This site on an HTH hxlR-type domain-containing protein from Lactobacillales posed a problem of mixed chemistry. One stretch set glutamates beside an arginine, while another set a lysine among aromatic and aliphatic side chains, so a binder faced both signs of charge and a partly greasy surface.

Target sequence, possibly one domain of the protein: MEKERCLRELALPLLGKWSIFIVLTLSEEEMYFAQLEREIGMISRKMLSQTLNDLIEIHIVYKKGESSTGQKTYYGLTPLGKSLLPHVYGLKNWMIANEEFLRKK

Starting antibody Fv: VH: EVQLVQSGAEVKKPGESLKISCKGSGYDFTYFDIGWVRQMPGKGLEWMGIIYIFGSITRYSPSFQGQVTISADKSITTAYLQWSSLKASDTAMYYCARLGYGFNYYFKYWGQGTLVTVSS VL: DIVMTQTPLSSPVTLGQPASISCRSSQSLLGSDGHNYLSWLQQRPGQPPRLLIYKGSRLRSGVPDRFSGSGAGTDFTLKISRVEAEDVGVYYCMQSLQLPLTFGGGTKVEIK

Here is the predicted structure of the unmutated complex.
């Protein structure tokens, strides 16, 4: 079952409320948890932790550093995660191009 | 290191055309958008417009719509501001500025400015 | 268009003393994500503008911590806890909640 996980289940970590915003936030630099929480805004610590873990499970995000040594722990985009960026920006620009219709009352 | 390097100062006559440039380096040019800002002598800052680099989409301030053309060439990581027919009132300092990541419209990096002087 | 109003127009200060600049917007700059879409820029004499503060209160990396931003909604304040000679210049607020992007009129900080 784990070897044959369907695409819908693999997509779920990317379809969360905060998933794309986390990817965009990590697109320029690594950040530790508190930085991410502040940059994204109205996200709970529980939701941020859960979303990061989900993105790590599908190899979009990595976790770097060791708490046992006192080193700060950072999150960043894997090479696979970076390869997602053209598609994320495609969506952003589609939204810009259609903003008039998306804003209809 | 992120840098925005603008073309040099220009001295022009009314009615002439002009295209000034803003070359970005030190980052992935396609993922960050470029805004243009005017500062008339002794005056404040005025937003002229933005180009969304990835999709080559432009949006203008109403005050500048039809007055200038904003464009970019991704292959040489350069944004442009262009006039087809300059007026004396176009005399100003012109800045390009790079926005933040994603949907964040804050001007994180600024070019050094291009002084455009149009003789009256 | 969102109108940005800055006060004072000029702020002469004694070195080492605090300075405070006010910015008011004609409508709330609070986004649905909980961020205030307000930036503070510094323009030293003869130089391009420089970002100091974004999202209302976030200090840009490399900006001295004597600068701070506060406020929410329509009322924002930039504070310099101890003014130094290098802080001379014009300070602008800018809203980025919606296009067109708009700036305050500027506040000149100078040493008396």
């Amino acid at each position: 079952m784990e070897k044959e996980r369907c695409l819908r289940e693999l997509a779920l970590p990317l379809l969360g409320k905060w998933s794309i915003f986390i990817v965009l936030t990590l697109s320029e630099e690594e950040m530790y948890f508190a930085q991410l929480e502040r940059e994204i805004g109205m996200i709970s610590r529980k939701m941020l932790s859960q979303t990061l873990n989900d993105l790590i499970e599908i190899h979009i995000v990595y976790k770097k550093g060791e708490s046992s040594t006192g080193q700060k722990t950072y999150y960043g985009l894997t090479p696979l995660g970076k390869s997602l960026l053209p598609h994320v920006y495609g969506l952003k620009n589609w939204m810009i191009a259609n903003e008039e219709f998306l804003r209809k009352k | 290191e992120v840098q925005l390097v603008q073309s040099g100062a220009e001295v022009k006559k009314p009615g002439e055309s002009l295209k000034i440039s803003c070359k970005g380096s030190g980052y992935d040019f396609t993922y960050f958008d470029i805004g243009w800002v005017r500062q008339m002598p002794g005056k404040g800052l005025e937003w002229m417009g933005i180009i969304y680099i990835f999709g080559s989409i432009t949006r203008y301030s109403p005050s500048f719509q039809g007055q200038v053309t904003i464009s970019a060439d991704k292959s040489i990581t350069t944004a442009y501001l262009q006039w087809s027919s300059l007026k004396a009132s176009d005399t100003a300092m012109y800045y390009c500025a790079r926005l933040g990541y994603g949907f964040n419209y804050y001007f994180k990096y600024w070019g050094q400015g291009t002084l455009v002087t149009v003789s009256s | 268009d969102i109108v940005m109003t800055q006060t004072p127009l000029s702020s002469p200060v004694t070195l080492g003393q605090p300075a405070s600049i006010s910015c008011r917007s004609s409508q709330s700059l609070l986004g649905s994500d909980g961020h205030n879409y307000l930036s503070w820029l510094q323009q030293r004499p003869g130089q391009p503008p420089r970002l100091l503060i974004y999202k209302g209160s976030r200090l840009r990396s490399g900006v001295p911590d004597r600068f701070s931003g506060s406020g929410a909604g329509t009322d924002f304040t930039l504070k310099i806890s101890r003014v130094e000679a290098e802080d001379v210049g014009v300070y602008y607020c800018m809203q980025s909640l919606q296009l067109p992007l708009t700036f305050g009129g500027g506040t000149k900080v100078e040493i008396k």

Every structure here was modelled, and every verdict on binding is a prediction from the modelled interface, not a measurement. Numbering runs sequentially along each chain. Binder residues carry HC (heavy chain) or LC (light chain), and unprefixed residues are the target's.

At the start, HC Y31, HC Y52, HC F54 and HC I57 lay along the helical stretch from L85 to A97, where HC D33 paired with K92. HC R98 and HC K108 formed salt bridges with E28, as LC K55 did with E39.

Step 1 was HC Y31V + HC R59M + LC D33Y. The tyrosine had rested on L85, P86 and Y89, the arginine had hydrogen-bonded to the I96 backbone, and the aspartate had grazed I40, G41 and M42. The predicted outcome was a large loss of affinity. The complex could not be modelled reliably, so no contacts pointed to a culprit.

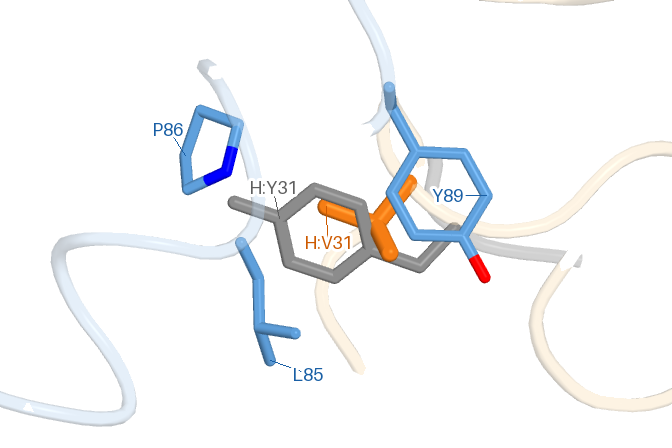
HC Y31V beside L85, P86 and Y89, with the old side chain gray, the new one orange and target residues blue. Only one of the repeated predictions is pictured each time, with dashes for its possible hydrogen bonds; the discussion ignores those that don't recur across predictions.

Step 2 tried HC R59M alone, replacing the arginine that bonded to the I96 backbone. This variant was predicted to bind less tightly than the starting design. Methionine only brushed E99, and HC G55 lost its backbone hydrogen bond to N93, suggesting that the swap disturbed the surrounding loop.

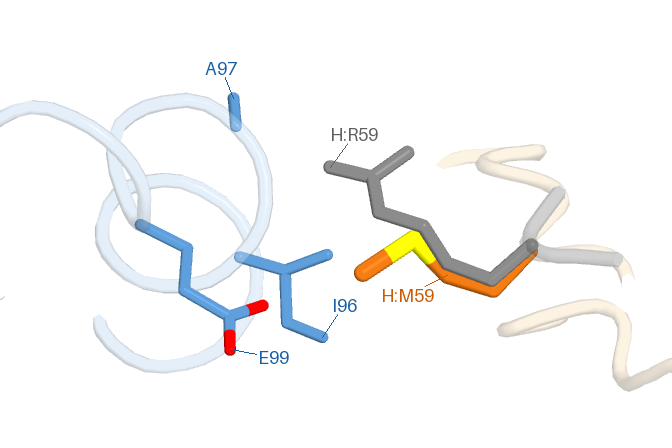
HC R59M beside I96, A97 and E99.

Step 3 was HC F54L + HC Y101P. The phenylalanine had covered P86, Y89, G90 and N93, while the tyrosine had touched T25 and hydrogen-bonded to E39. With both swaps in place, the target was predicted to be engaged about as well as by the starting design, which was kept. Leucine retained Y89 and N93, and proline made only glancing contact. A new salt bridge from HC R59 to E99 may have offset some losses.

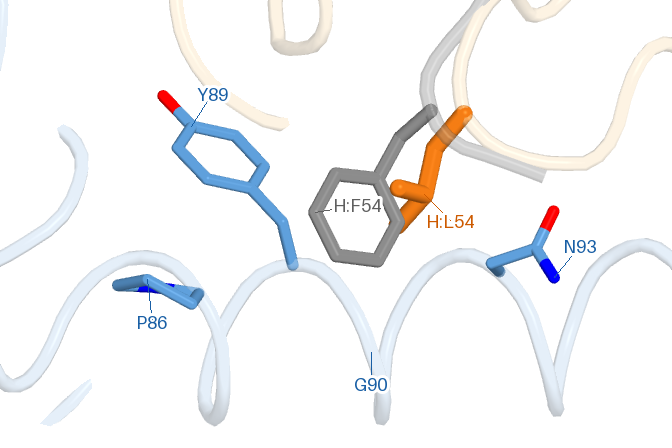
HC F54L beside P86, Y89, G90 and N93.

Step 4 isolated HC Y101P, removing the tyrosine that met T25 and E39. The predicted outcome was essentially unchanged affinity, and the swap was dropped. Proline skimmed L24, S27 and E28, while HC F103 gained contact with F21. The tyrosine's hydrogen bond therefore seemed dispensable here.

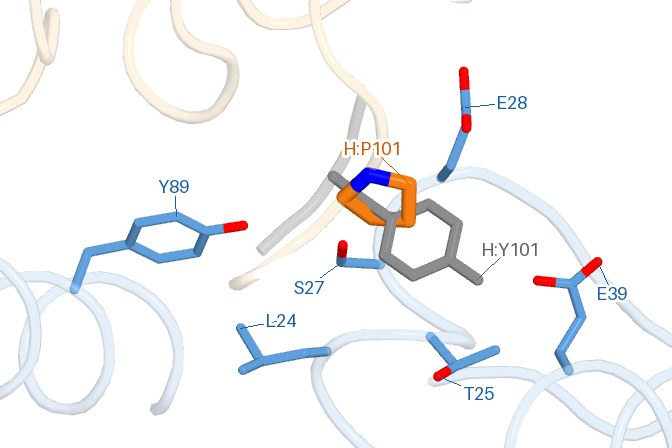
HC Y101P beside L24, T25, S27, E28 and E39.

Step 5 was LC R58L. The arginine had leaned on R38 and bonded to its backbone, with the two positive charges close together. This variant was predicted to bind more tightly than the start and became the best design so far. Leucine still lay against R38, and LC H35 gained a hydrogen bond to the G41 backbone. Relief of charge repulsion probably outweighed the arginine's lost hydrogen bond.

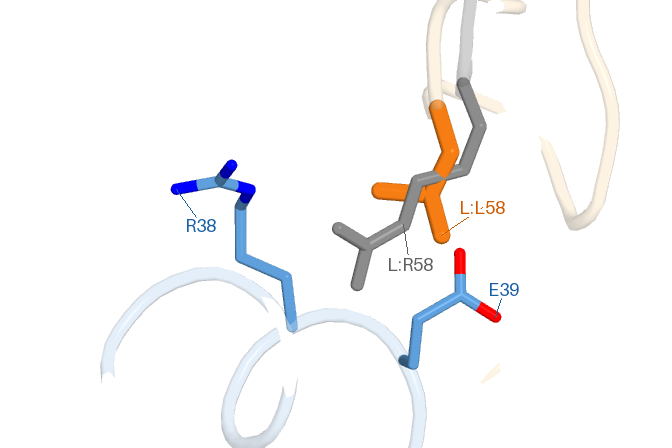
LC R58L beside R38 and E39.

Step 6 tried HC Y31V, replacing the ring that spanned L85, P86 and Y89. With valine in place, modelled engagement about matched the best design so far, which stood. Valine held only Y89, but HC Y52 picked up K92 and HC F103 picked up I96, perhaps in compensation.

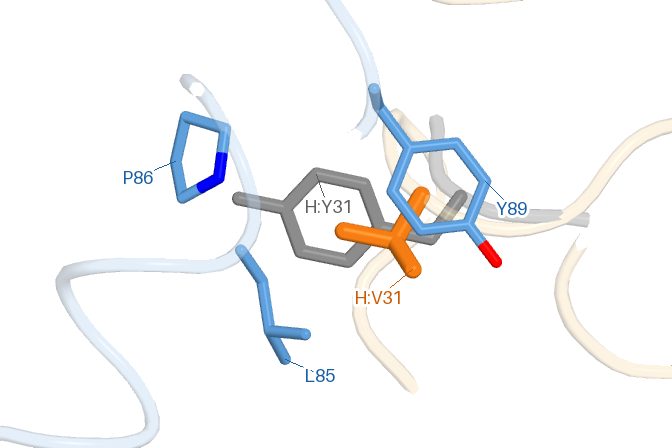
HC Y31V beside L85, P86 and Y89.

Step 7 was HC Y31V + HC Y106F + HC K108R. The first tyrosine had covered L85, P86 and Y89, the second had no lasting target contact, and the lysine had paired with E28. The predicted outcome was no appreciable change in affinity, and nothing was carried forward. Valine touched Y89, phenylalanine found no partner, and arginine kept the E28 bridge, so the two conservative swaps apparently preserved the existing chemistry.

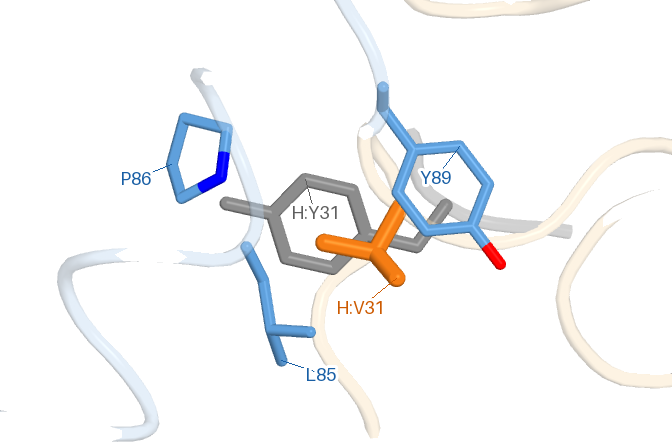
HC Y31V with target residues L85, P86 and Y89.

Step 8 was HC G102N, at a glycine whose backbone hydrogen-bonded to Y89 and K92. The variant was predicted to bind less tightly than the best design so far. Asparagine lay against L24, but those bonds were gone, as was the one from LC H35 to the E39 backbone. A side chain here probably kept the loop from seating closely.

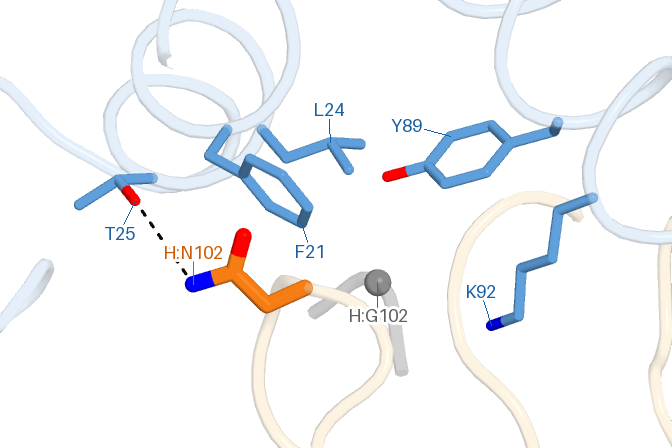
HC G102N beside F21, L24, T25, Y89 and K92.

Step 9 was HC Y31V + HC F54L + LC Y37K. The two heavy-chain rings had shared P86 and Y89 and reached neighbouring residues, while LC Y37 had no stable target contact. With these swaps in place, the target was predicted to be engaged better, and this became the best design so far. Valine and leucine each touched only Y89, and lysine found no partner. HC F32, HC Y52 and HC Y101 gained contact with S27, K92 and E28, respectively. Smaller side chains may have let the loops settle, though this step could not apportion credit.

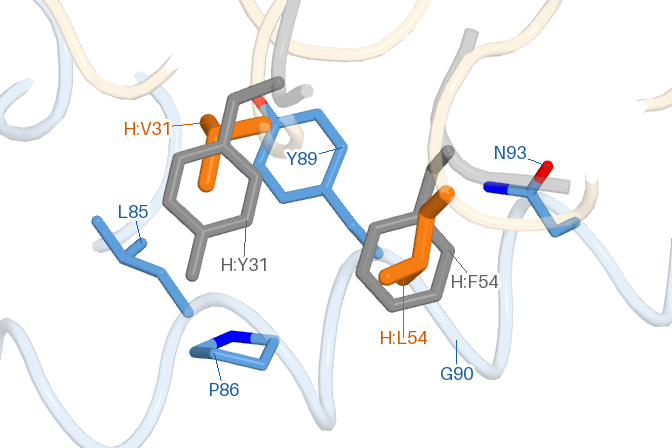
HC Y31V + HC F54L beside L85, P86, Y89, G90 and N93.

Step 10 was HC Y101P + LC L58R + LC S96D. The tyrosine had touched L24, T25 and E28 and bonded to E39, the leucine had grazed R38 and E39, and the serine had no regular partner. The predicted outcome was a loss of affinity. Proline made only faint contacts, and aspartate none that lasted. Arginine bridged to E39 but again sat near R38. Renewed repulsion would fit step 5, although the other swaps may have contributed.

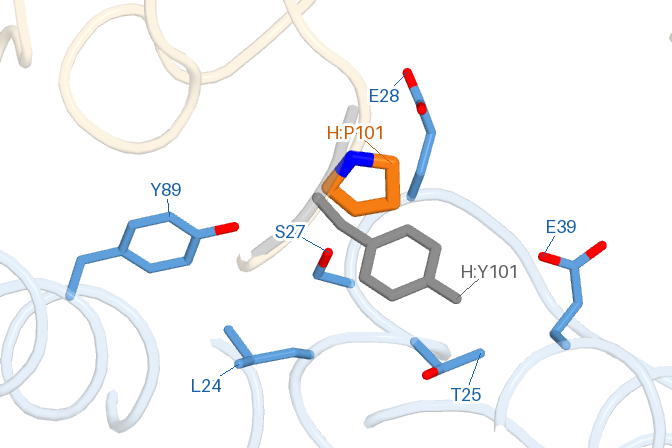
HC Y101P beside L24, T25, S27, E28, E39 and Y89.

Step 11 was HC L54F + LC G34R + LC L58Y. HC L54 had rested on Y89, LC G34 had brushed M42, and LC L58 had lightly met R38 and E39. This variant was predicted to bind far less tightly than the best design so far. Phenylalanine regained its broad footprint, arginine lay on M42, and tyrosine bonded to the R38 backbone. HC F32 lost S27 and LC H35 lost its bond to E39, but the contacts did not readily explain so large a drop.

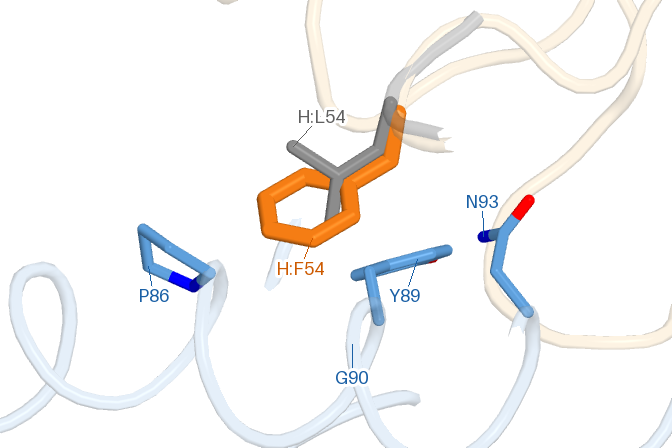
HC L54F beside P86, Y89, G90 and N93.

Step 12 was HC Y52I + HC F103E. Both rings had lain against K92, and the tyrosine also against I96. With the pair in place, predicted engagement was far worse than for the best design so far, and no dependable binding pose emerged. Although glutamate could in principle pair with K92, that lysine may have been better served by aromatic faces along its hydrocarbon stem. Neither swap was tested alone.

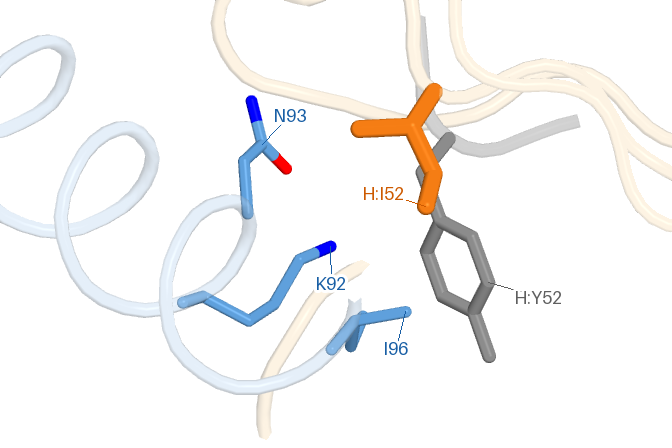
HC Y52I beside K92, N93 and I96.

Step 13 was HC Y105R + HC K108R. The tyrosine had made no persistent contact, and the lysine had bridged to E28. The predicted outcome was a gain of affinity, and both swaps were carried forward. HC R105 had no steady partner, but HC R108 now bridged to E29 as well as E28. The wider pairing, the added positive charge or both may have helped. In step 7, HC R108 had reached only E28, without a predicted gain.

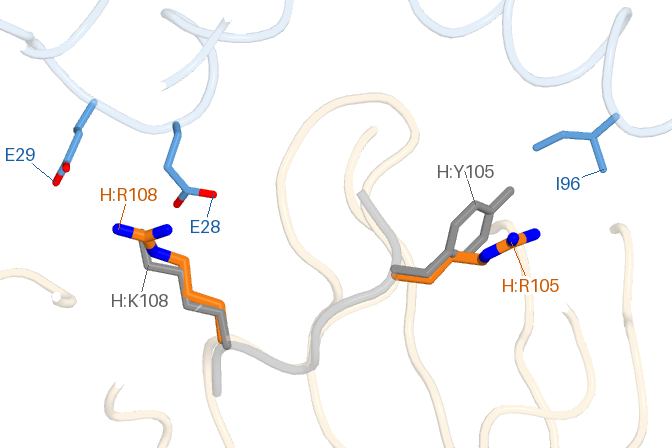
HC Y105R + HC K108R with E28, E29 and I96.

Step 14 was HC R59L, again replacing the arginine bonded to the I96 backbone. The variant was predicted to bind about as tightly as the best design so far and was not kept. Leucine made no lasting contact. That hydrogen bond thus seemed to matter little, and the result of step 2 may have reflected methionine itself or the earlier background.

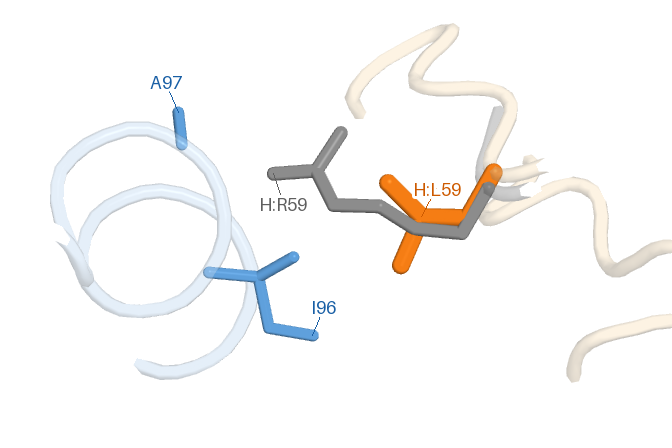
HC R59L beside I96 and A97.

Step 15 was HC R98S + HC G102A. The arginine had paired with E28, and the glycine backbone had bonded to Y89 and K92. With both swaps in place, the target was predicted to be engaged far worse than by the best design so far. The binder could not be placed with confidence. Losing the salt bridge, crowding the glycine site as suspected in step 8, or both could have been responsible.

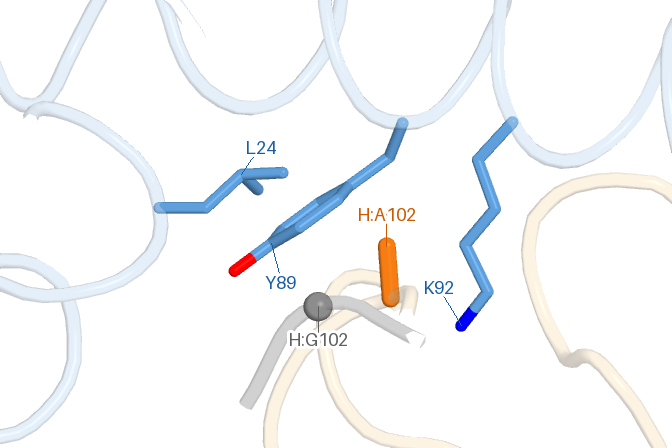
HC G102A beside L24, Y89 and K92.

Step 16 tried HC L54F alone, at the leucine resting on Y89. The predicted outcome was a loss of affinity. Phenylalanine touched P86, G90 and N93 as well, so broader contact did not explain the result. The rigid ring may have fitted less comfortably in this background, a preference not evident in step 3.

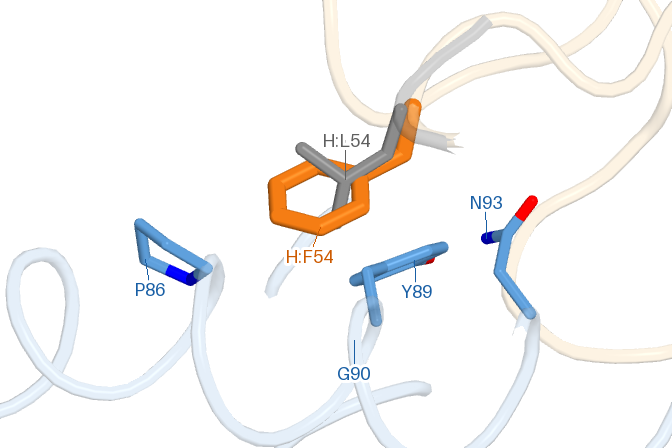
HC L54F with target residues P86, Y89, G90 and N93.

The best design overall came from step 13 and was predicted to bind far better than the start, with a confidently modelled interface. It carried HC Y31V + HC F54L + HC Y105R + HC K108R + LC Y37K + LC R58L.

Final sequence: VH: EVQLVQSGAEVKKPGESLKISCKGSGYDFTVFDIGWVRQMPGKGLEWMGIIYILGSITRYSPSFQGQVTISADKSITTAYLQWSSLKASDTAMYYCARLGYGFNRYFRYWGQGTLVTVSS VL: DIVMTQTPLSSPVTLGQPASISCRSSQSLLGSDGHNKLSWLQQRPGQPPRLLIYKGSLLRSGVPDRFSGSGAGTDFTLKISRVEAEDVGVYYCMQSLQLPLTFGGGTKVEIK

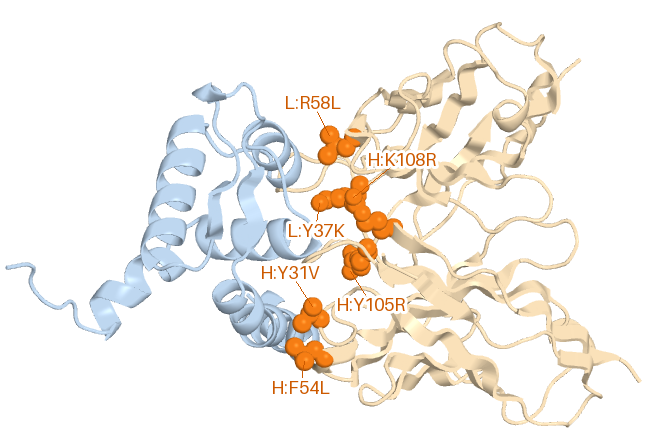
The whole final complex, with the target pale blue, the binder pale orange and side chains changed from the start as orange spheres.

The predictions favored matching charge locally: arginines at HC 98 and HC 108 facing the E28 and E29 patch, but neutral leucine at LC 58 beside R38. They favored glycine at HC 102 for backbone bonding to Y89 and K92, leucine over phenylalanine at HC 54 in the final background and, on the evidence of a paired swap, aromatics at HC 52 and HC 103 around K92. The bridges from HC D33 to K92 and from LC K55 to E39 remained but were never tested. HC 31 tolerated valine, HC 101 proline in the starting design, and HC 59 leucine, though methionine there fared worse. The predictions argued against positive charge next to R38, a side chain at HC 102, and adding bulk merely to touch more of the target.